The binder, an antibody Fv, covered a surface of thiamine biosynthesis protein ThiS from a Rhodospirillaceae bacterium that was formed mainly by a β-strand, a neighbouring helix and the loop after that helix.

Target sequence: MSSEKTILLRINGKAGEYVACDLLALVAEYGLDPTRRGLACALNDEVVPHEAWRQTPVKHGDKVEIVRPLAGG

Starting design: VH: QVQLVQSGAEVKKPGSSVKVSCKASGGTLSISTIIWVRQAPGQGLEWMGRINVLIGITNYAQKFQGRVTITADKSTTTAYMELSSLRSEDTAVYYCARRRYIGGDRPIDDWGQGTLVTVSS VL: DIQMTQSPSTLSASVGDRVTITCRASQSIYDNLAWYQQKPGKAPKLLIYKADTLQSGVPSRFSGSGSGTEFTLTISSLQPDDFATYYCQQYALVSLTFGQGTKLEIK

Predicted starting complex, target first:
């Protein structure tokens, strides 16, 4: 994975620049452990099951929602 | 809270390399991005690059591309920055720092004590 | 890269003064701006992130404002401990950049 590819996208409503080629890498770049049970992701309003994260590309302009298993925790 | 403890000061000759270590204690380095910043005497702060310790993704400032290598060892909770082809203008204090997740904001809020690297002939 | 320009470069002030330091980004960074304080021989210390959010343990006389390209750091009543160099820093892009610094000196 090249260290110089960046994309601009939104996570939980906030725009930012990230280095990631797939949802699994994006979760890790966001600062969460992508192996943790109970994390859920939606890409462009469609839920992506955890087992598909590594195979799900992300691109410029994507909208991602990441929900953690416990709010505030 | 995490403490970042860096290796000691070094004196290097031009053309050589330096490898500075940054050991984390009391925290979880494996879910952190470790950032390297340097400061030449009397000068401002200059970002060199970073590593996501969990997945190994790195990025380098264009100025240092090709001369800097940032690595991490999760088992020892230690990050490393190696700068090659040293010149006198690389004389600086080198800091490691941590970016932690804060609701989607990723500011730098834990800094190592700094490592003085002096490059002289 | 996003260039960060601070103003002024040096600021002389007295204890009790209200001081303001400005920071301009070469393109919009939204609210992805942090302020740091640095004293000689020490690592920088985070004061403010998200343009206006005070880091835990930082005195309430420090405040930040702005969004987009223009930002300010304000110290409402300068204390002796506040004489230091201040840096703004954008974290909107992966390639982080700092302002050149503002040295706040005792008058």
């Amino acid at each position: 994975m090249s260290s110089e590819k960046t994309i601009l996208l939104r996570i939980n409503g906030k725009a930012g620049e990230y280095v990631a080629c797939d949802l699994l890498a994006l979760v890790a770049e966001y600062g969460l452990d992508p192996t943790r049970r109970g994390l859920a992701c939606a890409l462009n309003d469609e839920v992506v099951p955890h087992e598909a994260w590594r195979q799900t590309p992300v691109k410029h302009g994507d909208k991602v929602e990441i929900v953690r298993p416990l709010a505030g925790g | 809270q995490v403490q970042l403890v860096q290796s000691g000061a070094e004196v290097k000759k031009p053309g050589s390399s330096v490898k500075v270590s940054c050991k984390a204690s009391g925290g979880t380095l494996s879910i952190s991005t470790i950032i390297w910043v340097r400061q030449a005497p009397g000068q401002g702060l200059e970002w060199m690059g970073r590593i996501n310790v969990l997945i190994g993704i790195t990025n380098y400032a264009q100025k240092f591309q090709g001369r800097v290598t940032i690595t991490a060892d999760k088992s020892t909770t230690t990050a490393y920055m190696e700068l090659s082809s040293l010149r006198s203008e690389d004389t600086a204090v080198y800091y490691c720092a941590r970016r932690r997740y804060i609701g989607g904001d990723r500011p730098i809020d834990d800094w190592g004590q700094g490592t003085l690297v002096t490059v002289s002939s | 890269d996003i260039q960060m320009t601070q103003s002024p470069s040096t600021l002389s002030a007295s204890v009790g003064d209200r001081v303001t330091i400005t920071c301009r980004a070469s393109q919009s960074i939204y609210d992805n701006l942090a302020w740091y304080q640095q004293k000689p021989g020490k690592a920088p210390k985070l004061l403010i992130y998200k343009a206006d959010t005070l880091q835990s343990g930082v005195p309430s006389r420090f405040s930040g404002s702005g969004s987009g390209t223009e930002f300010t750091l304000t110290i409402s009543s300068l204390q002796p401990d506040d004489f230091a160099t201040y840096y703004c820093q954008q974290y909107a892009l992966v390639s982080l950049t700092f302002g050149q610094g503002t040295k706040l000196e005792i008058k």

All structures and binding changes described here were predicted by computation, and none was observed experimentally. Binder residues carry the prefix H: (heavy chain) or L: (light chain) and are numbered sequentially along each chain; residues without a prefix belong to the target.

The strand presented Lys14, Glu17 and Tyr18 to the light chain and CDR-H3. The helix presented Ala25, Ala28 and Glu29 to CDR-H2 and Tyr30 to CDR-H3, while Asp33 and Pro34 in the loop met H:Ile31 and H:Leu54. Each variant was built on, and compared with, the best design so far, termed the current lead.

## Variant 1

H:Ser32Leu with H:Asp105Ser was evaluated for its effect on binding, and the prediction was strongly unfavorable. H:Ser32 in CDR-H1 had made no consistent target contact, whereas H:Asp105 in CDR-H3 had formed a salt bridge with Lys14. The variant could not be placed reliably on the target. Loss of the charge pair was a plausible cause, but the effects of the two swaps were not separated.

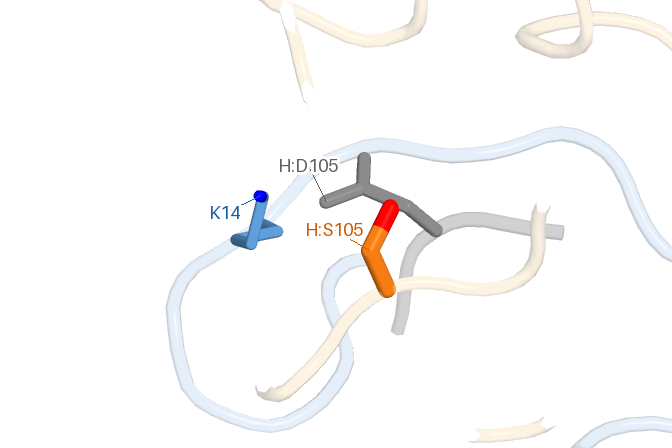
H:Asp105Ser beside Lys14, with the old side chain in gray, the new one in orange and the target residue in blue. Only one of the repeated predictions is pictured each time, with dashes for its possible hydrogen bonds; only those that persist from model to model count as bonds in the text.

## Variant 2

For H:Gly104Leu with L:Val94Lys, predicted binding was sharply down. H:Gly104 in CDR-H3 had only grazed Lys14 and Tyr30. L:Val94 in CDR-L3 had nestled against Thr6, Glu17, Tyr18 and Val19, with a backbone hydrogen bond to Glu17. No dependable bound arrangement emerged. A long, charged lysine may have suited the valine's niche poorly, or leucine may have strained a loop that relied on glycine's flexibility.

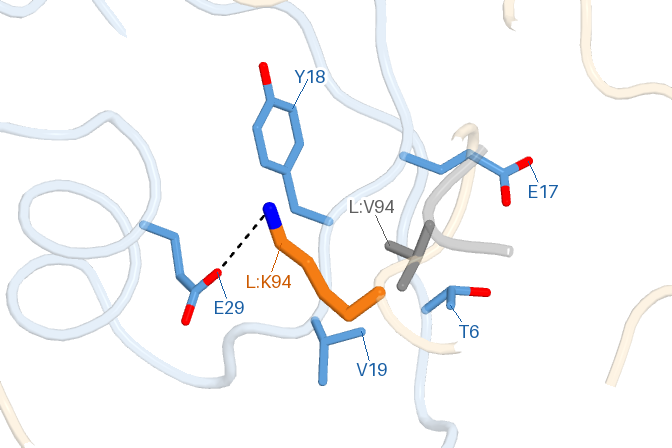
L:Val94Lys among Thr6, Glu17, Tyr18, Val19 and Glu29.

## Variant 3

The L:Ser95Tyr variant brought neither gain nor loss in modelled binding and was not kept. This CDR-L3 serine had brushed Glu17, and the tyrosine made similarly faint contact with Glu4. The larger ring apparently found little surface to cover.

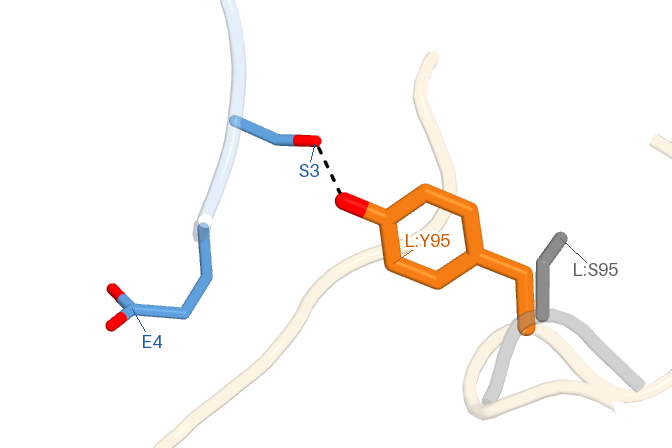
L:Ser95Tyr with Ser3 and Glu4.

## Variant 4

With H:Asp105Ser alone, binding was expected to decrease relative to the current lead. Neutral serine could not reproduce the aspartate's salt bridge to Lys14, and the variant's position on the target was uncertain. Isolating this swap suggested that a negative charge mattered here. The loss was smaller than in variant 1, so H:Ser32Leu had probably added a cost of its own.

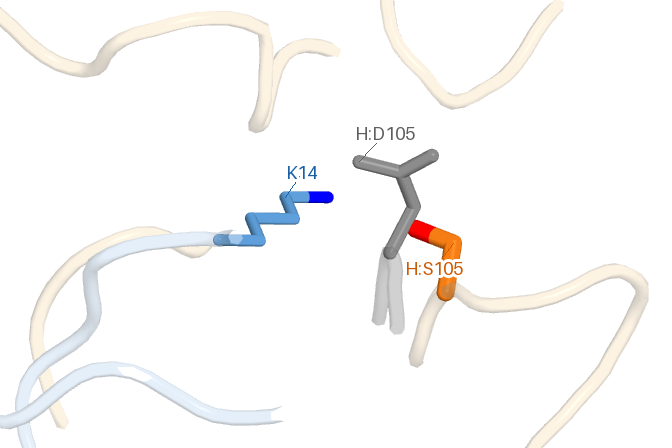
H:Asp105Ser beside Lys14.

## Variant 5

With H:Arg50Lys, computed binding came out much weaker than for the current lead. The CDR-H2 arginine had formed a salt bridge with Glu29 on the helix, and the lysine variant gave no well-defined complex. Because the positive charge was conserved, the result pointed to a need for arginine's longer reach or its flat guanidinium group, which can engage both oxygens of a carboxylate.

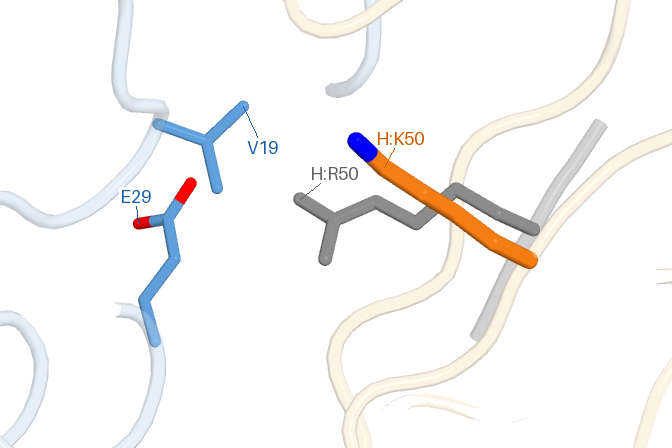
H:Arg50Lys with Val19 and Glu29.

## Variant 6

L:Asn32Ser was assessed next, and its predicted effect on binding was favorable. Both asparagine and serine at this CDR-L1 position hydrogen-bonded to Lys14, so the contacts alone did not explain the gain. The smaller serine may have accepted the bond with less crowding. This variant became the current lead.

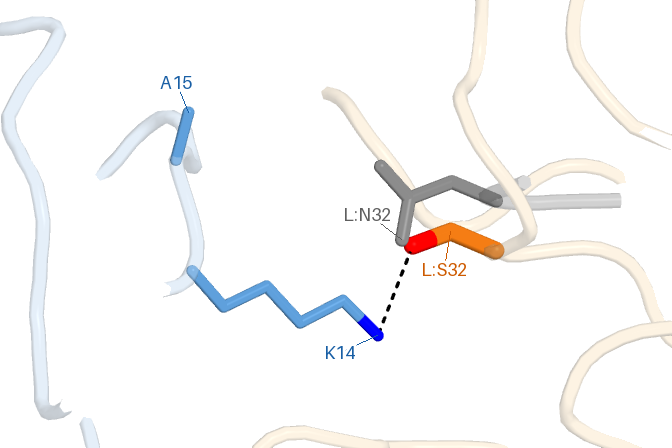
L:Asn32Ser with Lys14 and Ala15.

## Variant 7

For H:Asn59Ser with H:Asp105Glu, modelled binding was up by a large margin. H:Asn59 in CDR-H2 had lightly touched Glu4 and Val19, and serine retained only the touch on Val19. H:Glu105 preserved the salt bridge to Lys14. Elsewhere in CDR-H3, H:Tyr101 gained contact with Leu32, while H:Arg106 came to rest against Tyr30 and traded a hydrogen bond to the Glu17 backbone for one to the Glu29 backbone.

Glutamate's extra methylene may have let the loop settle toward the helix while still reaching Lys14, although neither swap was tested alone. Both were carried forward.

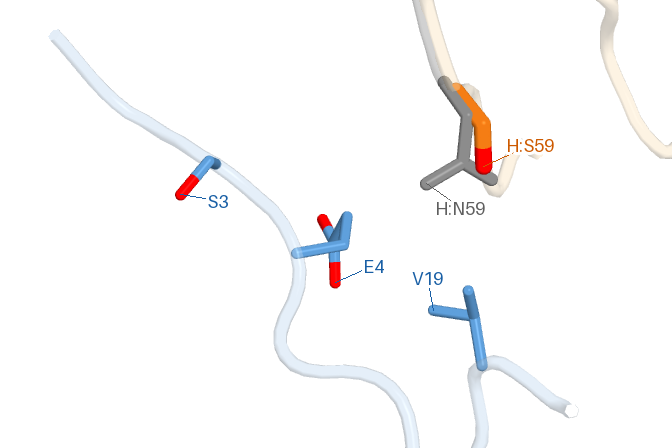
H:Asn59Ser with Ser3, Glu4 and Val19.

## Variant 8

The variant combining L:Asp31Gly and L:Leu93Asn was predicted to bind far worse and was dropped. L:Asp31 in CDR-L1 had supplied another salt bridge to Lys14, and L:Leu93 in CDR-L3 had lain against Glu17. The new contacts could not be established reliably. Glycine removed a charge partner for the lysine, and asparagine offered less nonpolar surface than leucine; either could have contributed.

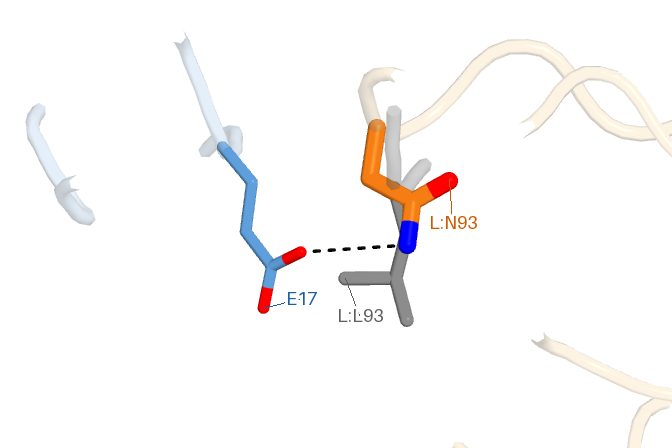
L:Leu93Asn beside Glu17.

## Variant 9

After H:Ile57Val, binding was expected to stay about level with the current lead. Valine at this CDR-H2 position rested against Val19 and Glu29, as isoleucine had. The additional carbon of isoleucine therefore seemed dispensable, but its removal offered no advantage and was not adopted.

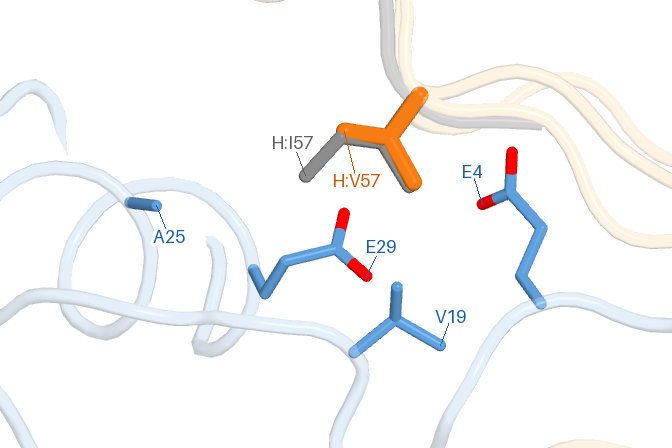
H:Ile57Val with Glu4, Val19, Ala25 and Glu29.

## Variant 10

With L:Ala92Pro, predicted binding came out far weaker than for the current lead. The main-chain hydrogen bond between this CDR-L3 residue and Glu17 survived. However, L:Ser32 lost its hydrogen bond to Lys14, L:Val94 lost its packing against Tyr18, and H:Arg106 lost its bond to the Glu29 backbone. Proline restricts backbone geometry and may have shifted the loop and its neighbours.

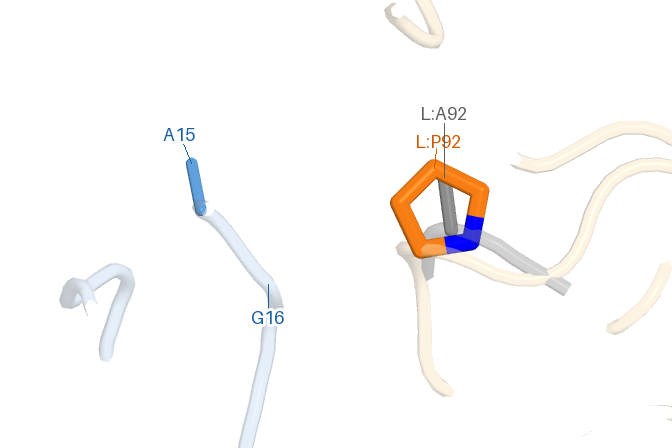
L:Ala92Pro with Ala15 and Gly16.

## Variant 11

L:Ser95Tyr was evaluated again, now on the updated lead, and the computed effect on binding was unfavorable. Serine and tyrosine each only skimmed Glu17, leaving the loss unexplained by contacts. The same swap had been neutral in variant 3, which suggested that tolerance for bulk here depended on the rest of the design.

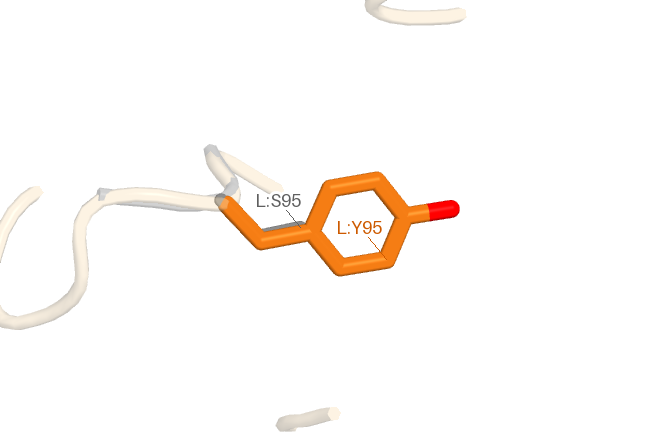
L:Ser95Tyr, with no target residue near enough to be drawn.

## Variant 12

For L:Ala92Leu with L:Leu93Arg, predicted binding was up. L:Leu92 kept the main-chain hydrogen bond to Glu17 and added nonpolar contact with Ala15. L:Arg93 lay against Glu17 as leucine had; its charge may have complemented the glutamate, although no salt bridge appeared.

In CDR-H3, H:Glu105 gained packing against Lys14, and H:Arg106 gained both packing and a hydrogen bond with Tyr18. The H:Arg106 bond to the Glu29 backbone was lost, as was the contact of H:Tyr101 with Gly31. The benefit could not be assigned to either swap alone, and both entered the current lead.

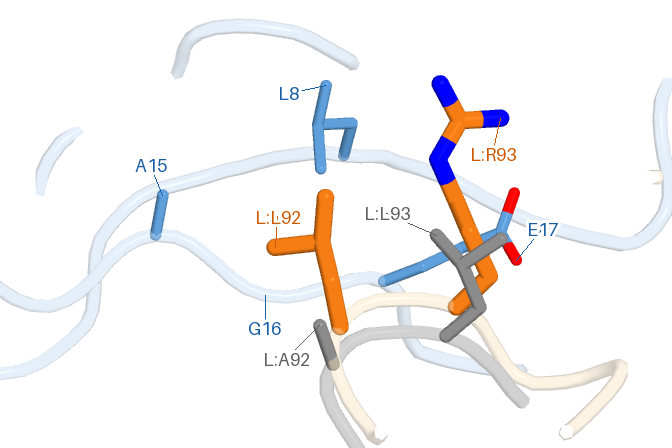
L:Ala92Leu and L:Leu93Arg with Leu8, Ala15, Gly16 and Glu17.

## Variant 13

The H:Tyr101Phe variant showed no clear gain or loss in computed binding. The CDR-H3 tyrosine had leaned against Tyr30, and phenylalanine contacted both Tyr30 and Leu32. The aromatic ring thus appeared sufficient without its hydroxyl in this design. The current lead retained tyrosine.

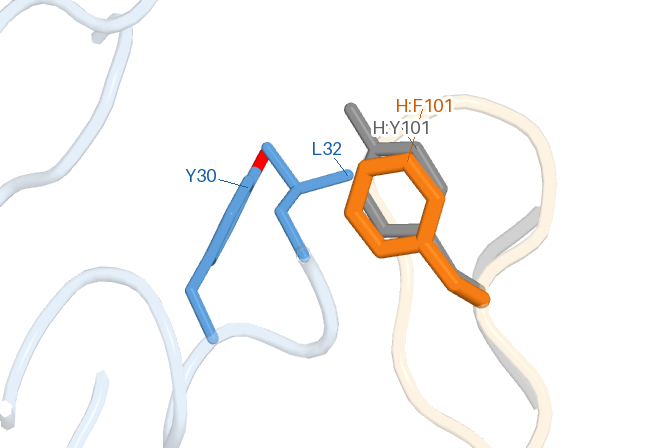
H:Tyr101Phe with Tyr30 and Leu32.

## Variant 14

Once H:Ile31Arg and L:Ser32Glu were introduced, binding was expected to fall steeply relative to the current lead. H:Ile31 in CDR-H1 had rested on Asp33, whereas arginine contacted Leu32 and brought its positive charge close to Arg68. L:Glu32 replaced serine's hydrogen bond to Lys14 with a salt bridge and packing, and H:Asn52 gained contact with Glu29.

Repulsion from Arg68 may have outweighed these additions. Alternatively, another carboxylate near L:Asp31 and H:Glu105 may have overcrowded the surroundings of Lys14. Neither swap was kept.

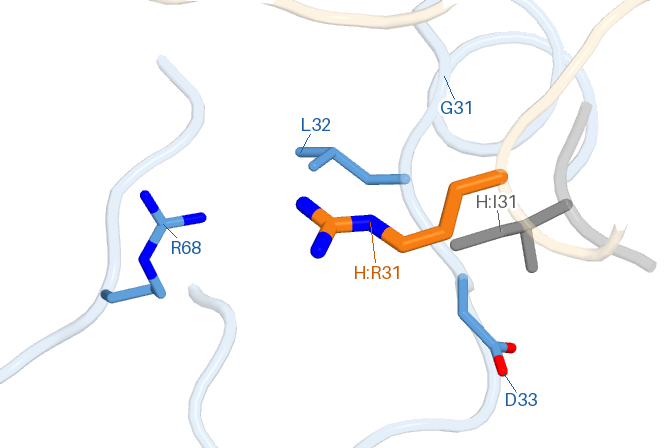
H:Ile31Arg with Gly31, Leu32, Asp33 and Arg68.

## Variant 15

With L:Arg93Asp, modelled binding came out much weaker than for the current lead. Arginine had packed against Glu17, and the aspartate variant had no reliable placement. Aspartate probably set like charges side by side, and it also lacked the longer nonpolar portion that both leucine and arginine had offered here.

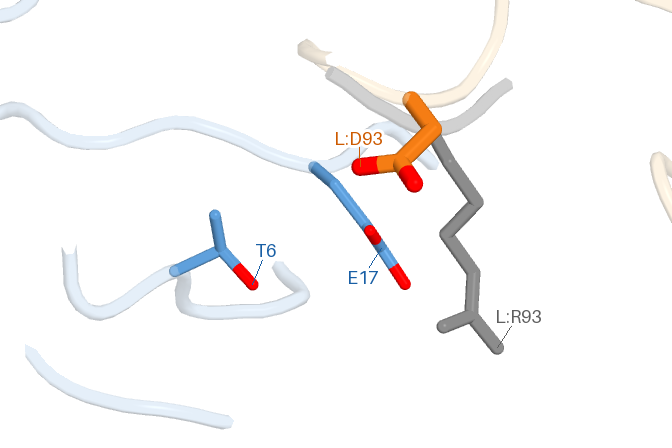
L:Arg93Asp with Thr6 and Glu17.

## Variant 16

H:Leu54Phe and H:Ile55Val were evaluated together, and the predicted effect on binding was neutral. In CDR-H2, the larger H:Phe54 kept contact with Pro34 and reached Thr35, while the smaller H:Val55 kept Ala28 but lost Ala25. H:Tyr101 regained contact with Gly31, and L:Ser32 lost its hydrogen bond to Lys14. Gains and losses may have cancelled, and the current lead was unchanged.

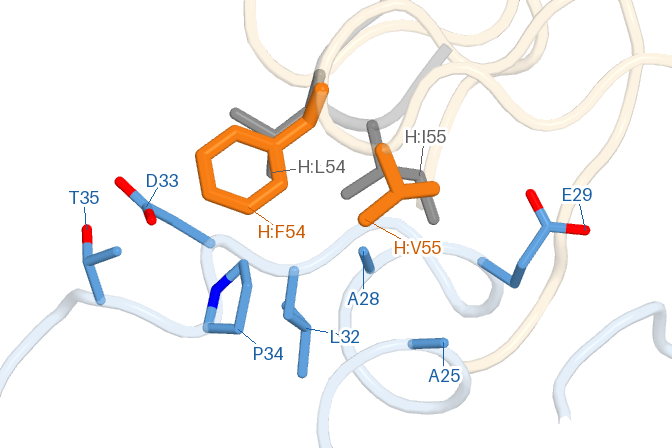
H:Leu54Phe and H:Ile55Val with target residues including Ala25, Ala28, Pro34 and Thr35.

## Variant 17

The variant pairing L:Leu92Pro with L:Arg93Asp was computed to bind far worse and was discarded. L:Leu92 had contacted Ala15 and bonded to the Glu17 backbone, and L:Arg93 had lain against Glu17. The new complex was too uncertain for its contacts to be read. Proline and aspartate had each been costly alone at these positions, consistent with backbone restriction and charge repulsion, respectively.

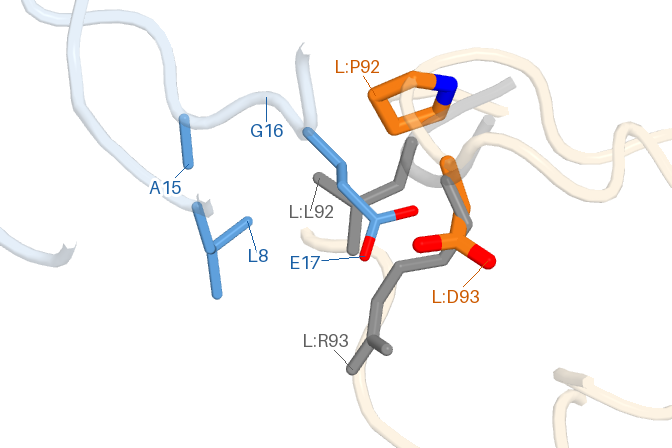
L:Leu92Pro and L:Arg93Asp laid onto the earlier design's pose, with Leu8, Ala15, Gly16 and Glu17.

## Final design and target preferences

The best design overall was variant 12, which carried H:Asn59Ser, H:Asp105Glu, L:Asn32Ser, L:Ala92Leu and L:Leu93Arg. It was predicted to bind far better than the starting design, and its interface was modelled with confidence.

Final design: VH: QVQLVQSGAEVKKPGSSVKVSCKASGGTLSISTIIWVRQAPGQGLEWMGRINVLIGITSYAQKFQGRVTITADKSTTTAYMELSSLRSEDTAVYYCARRRYIGGERPIDDWGQGTLVTVSS VL: DIQMTQSPSTLSASVGDRVTITCRASQSIYDSLAWYQQKPGKAPKLLIYKADTLQSGVPSRFSGSGSGTEFTLTISSLQPDDFATYYCQQYLRVSLTFGQGTKLEIK

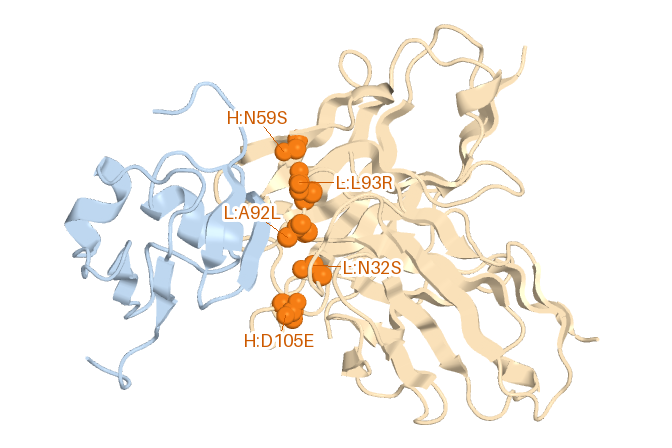
The whole final complex, with the target in pale blue, the binder in pale orange and side chains that differ from the start as orange spheres.

Along the strand, the predictions favored surrounding Lys14 with acidic side chains at H:105 and L:31 and a small hydrogen-bonding serine at L:32. The largest gain came with glutamate at H:105, introduced together with serine at H:59. In CDR-L3, the preferred arrangement held Glu17 through the backbones of L:92 and L:94, with leucine at L:92 covering Ala15, arginine at L:93 lying along Glu17, and valine at L:94 fitting among Thr6, Tyr18 and Val19.

On the helix, the predictions favored arginine at H:50 opposite Glu29 and accepted either tyrosine or phenylalanine at H:101 against Tyr30. H:Asn52 bonded to Ala28 and Glu29, and H:Arg106 spanned Tyr18 and Tyr30, although neither was varied. Nonpolar residues at H:54, H:55 and H:57 completed the interface and tolerated the modest size changes tried.

The predictions argued against lysine at H:50, loss of the negative charge at H:105, proline at L:92 and aspartate at L:93, and tyrosine at L:95 was neutral at best. Less certainly, because the evidence came from paired swaps, they also disfavored leucine at H:32 or H:104, lysine at L:94, asparagine at L:93, removal of the L:31 acid, an additional acid at L:32, and a positive charge at H:31 near Arg68.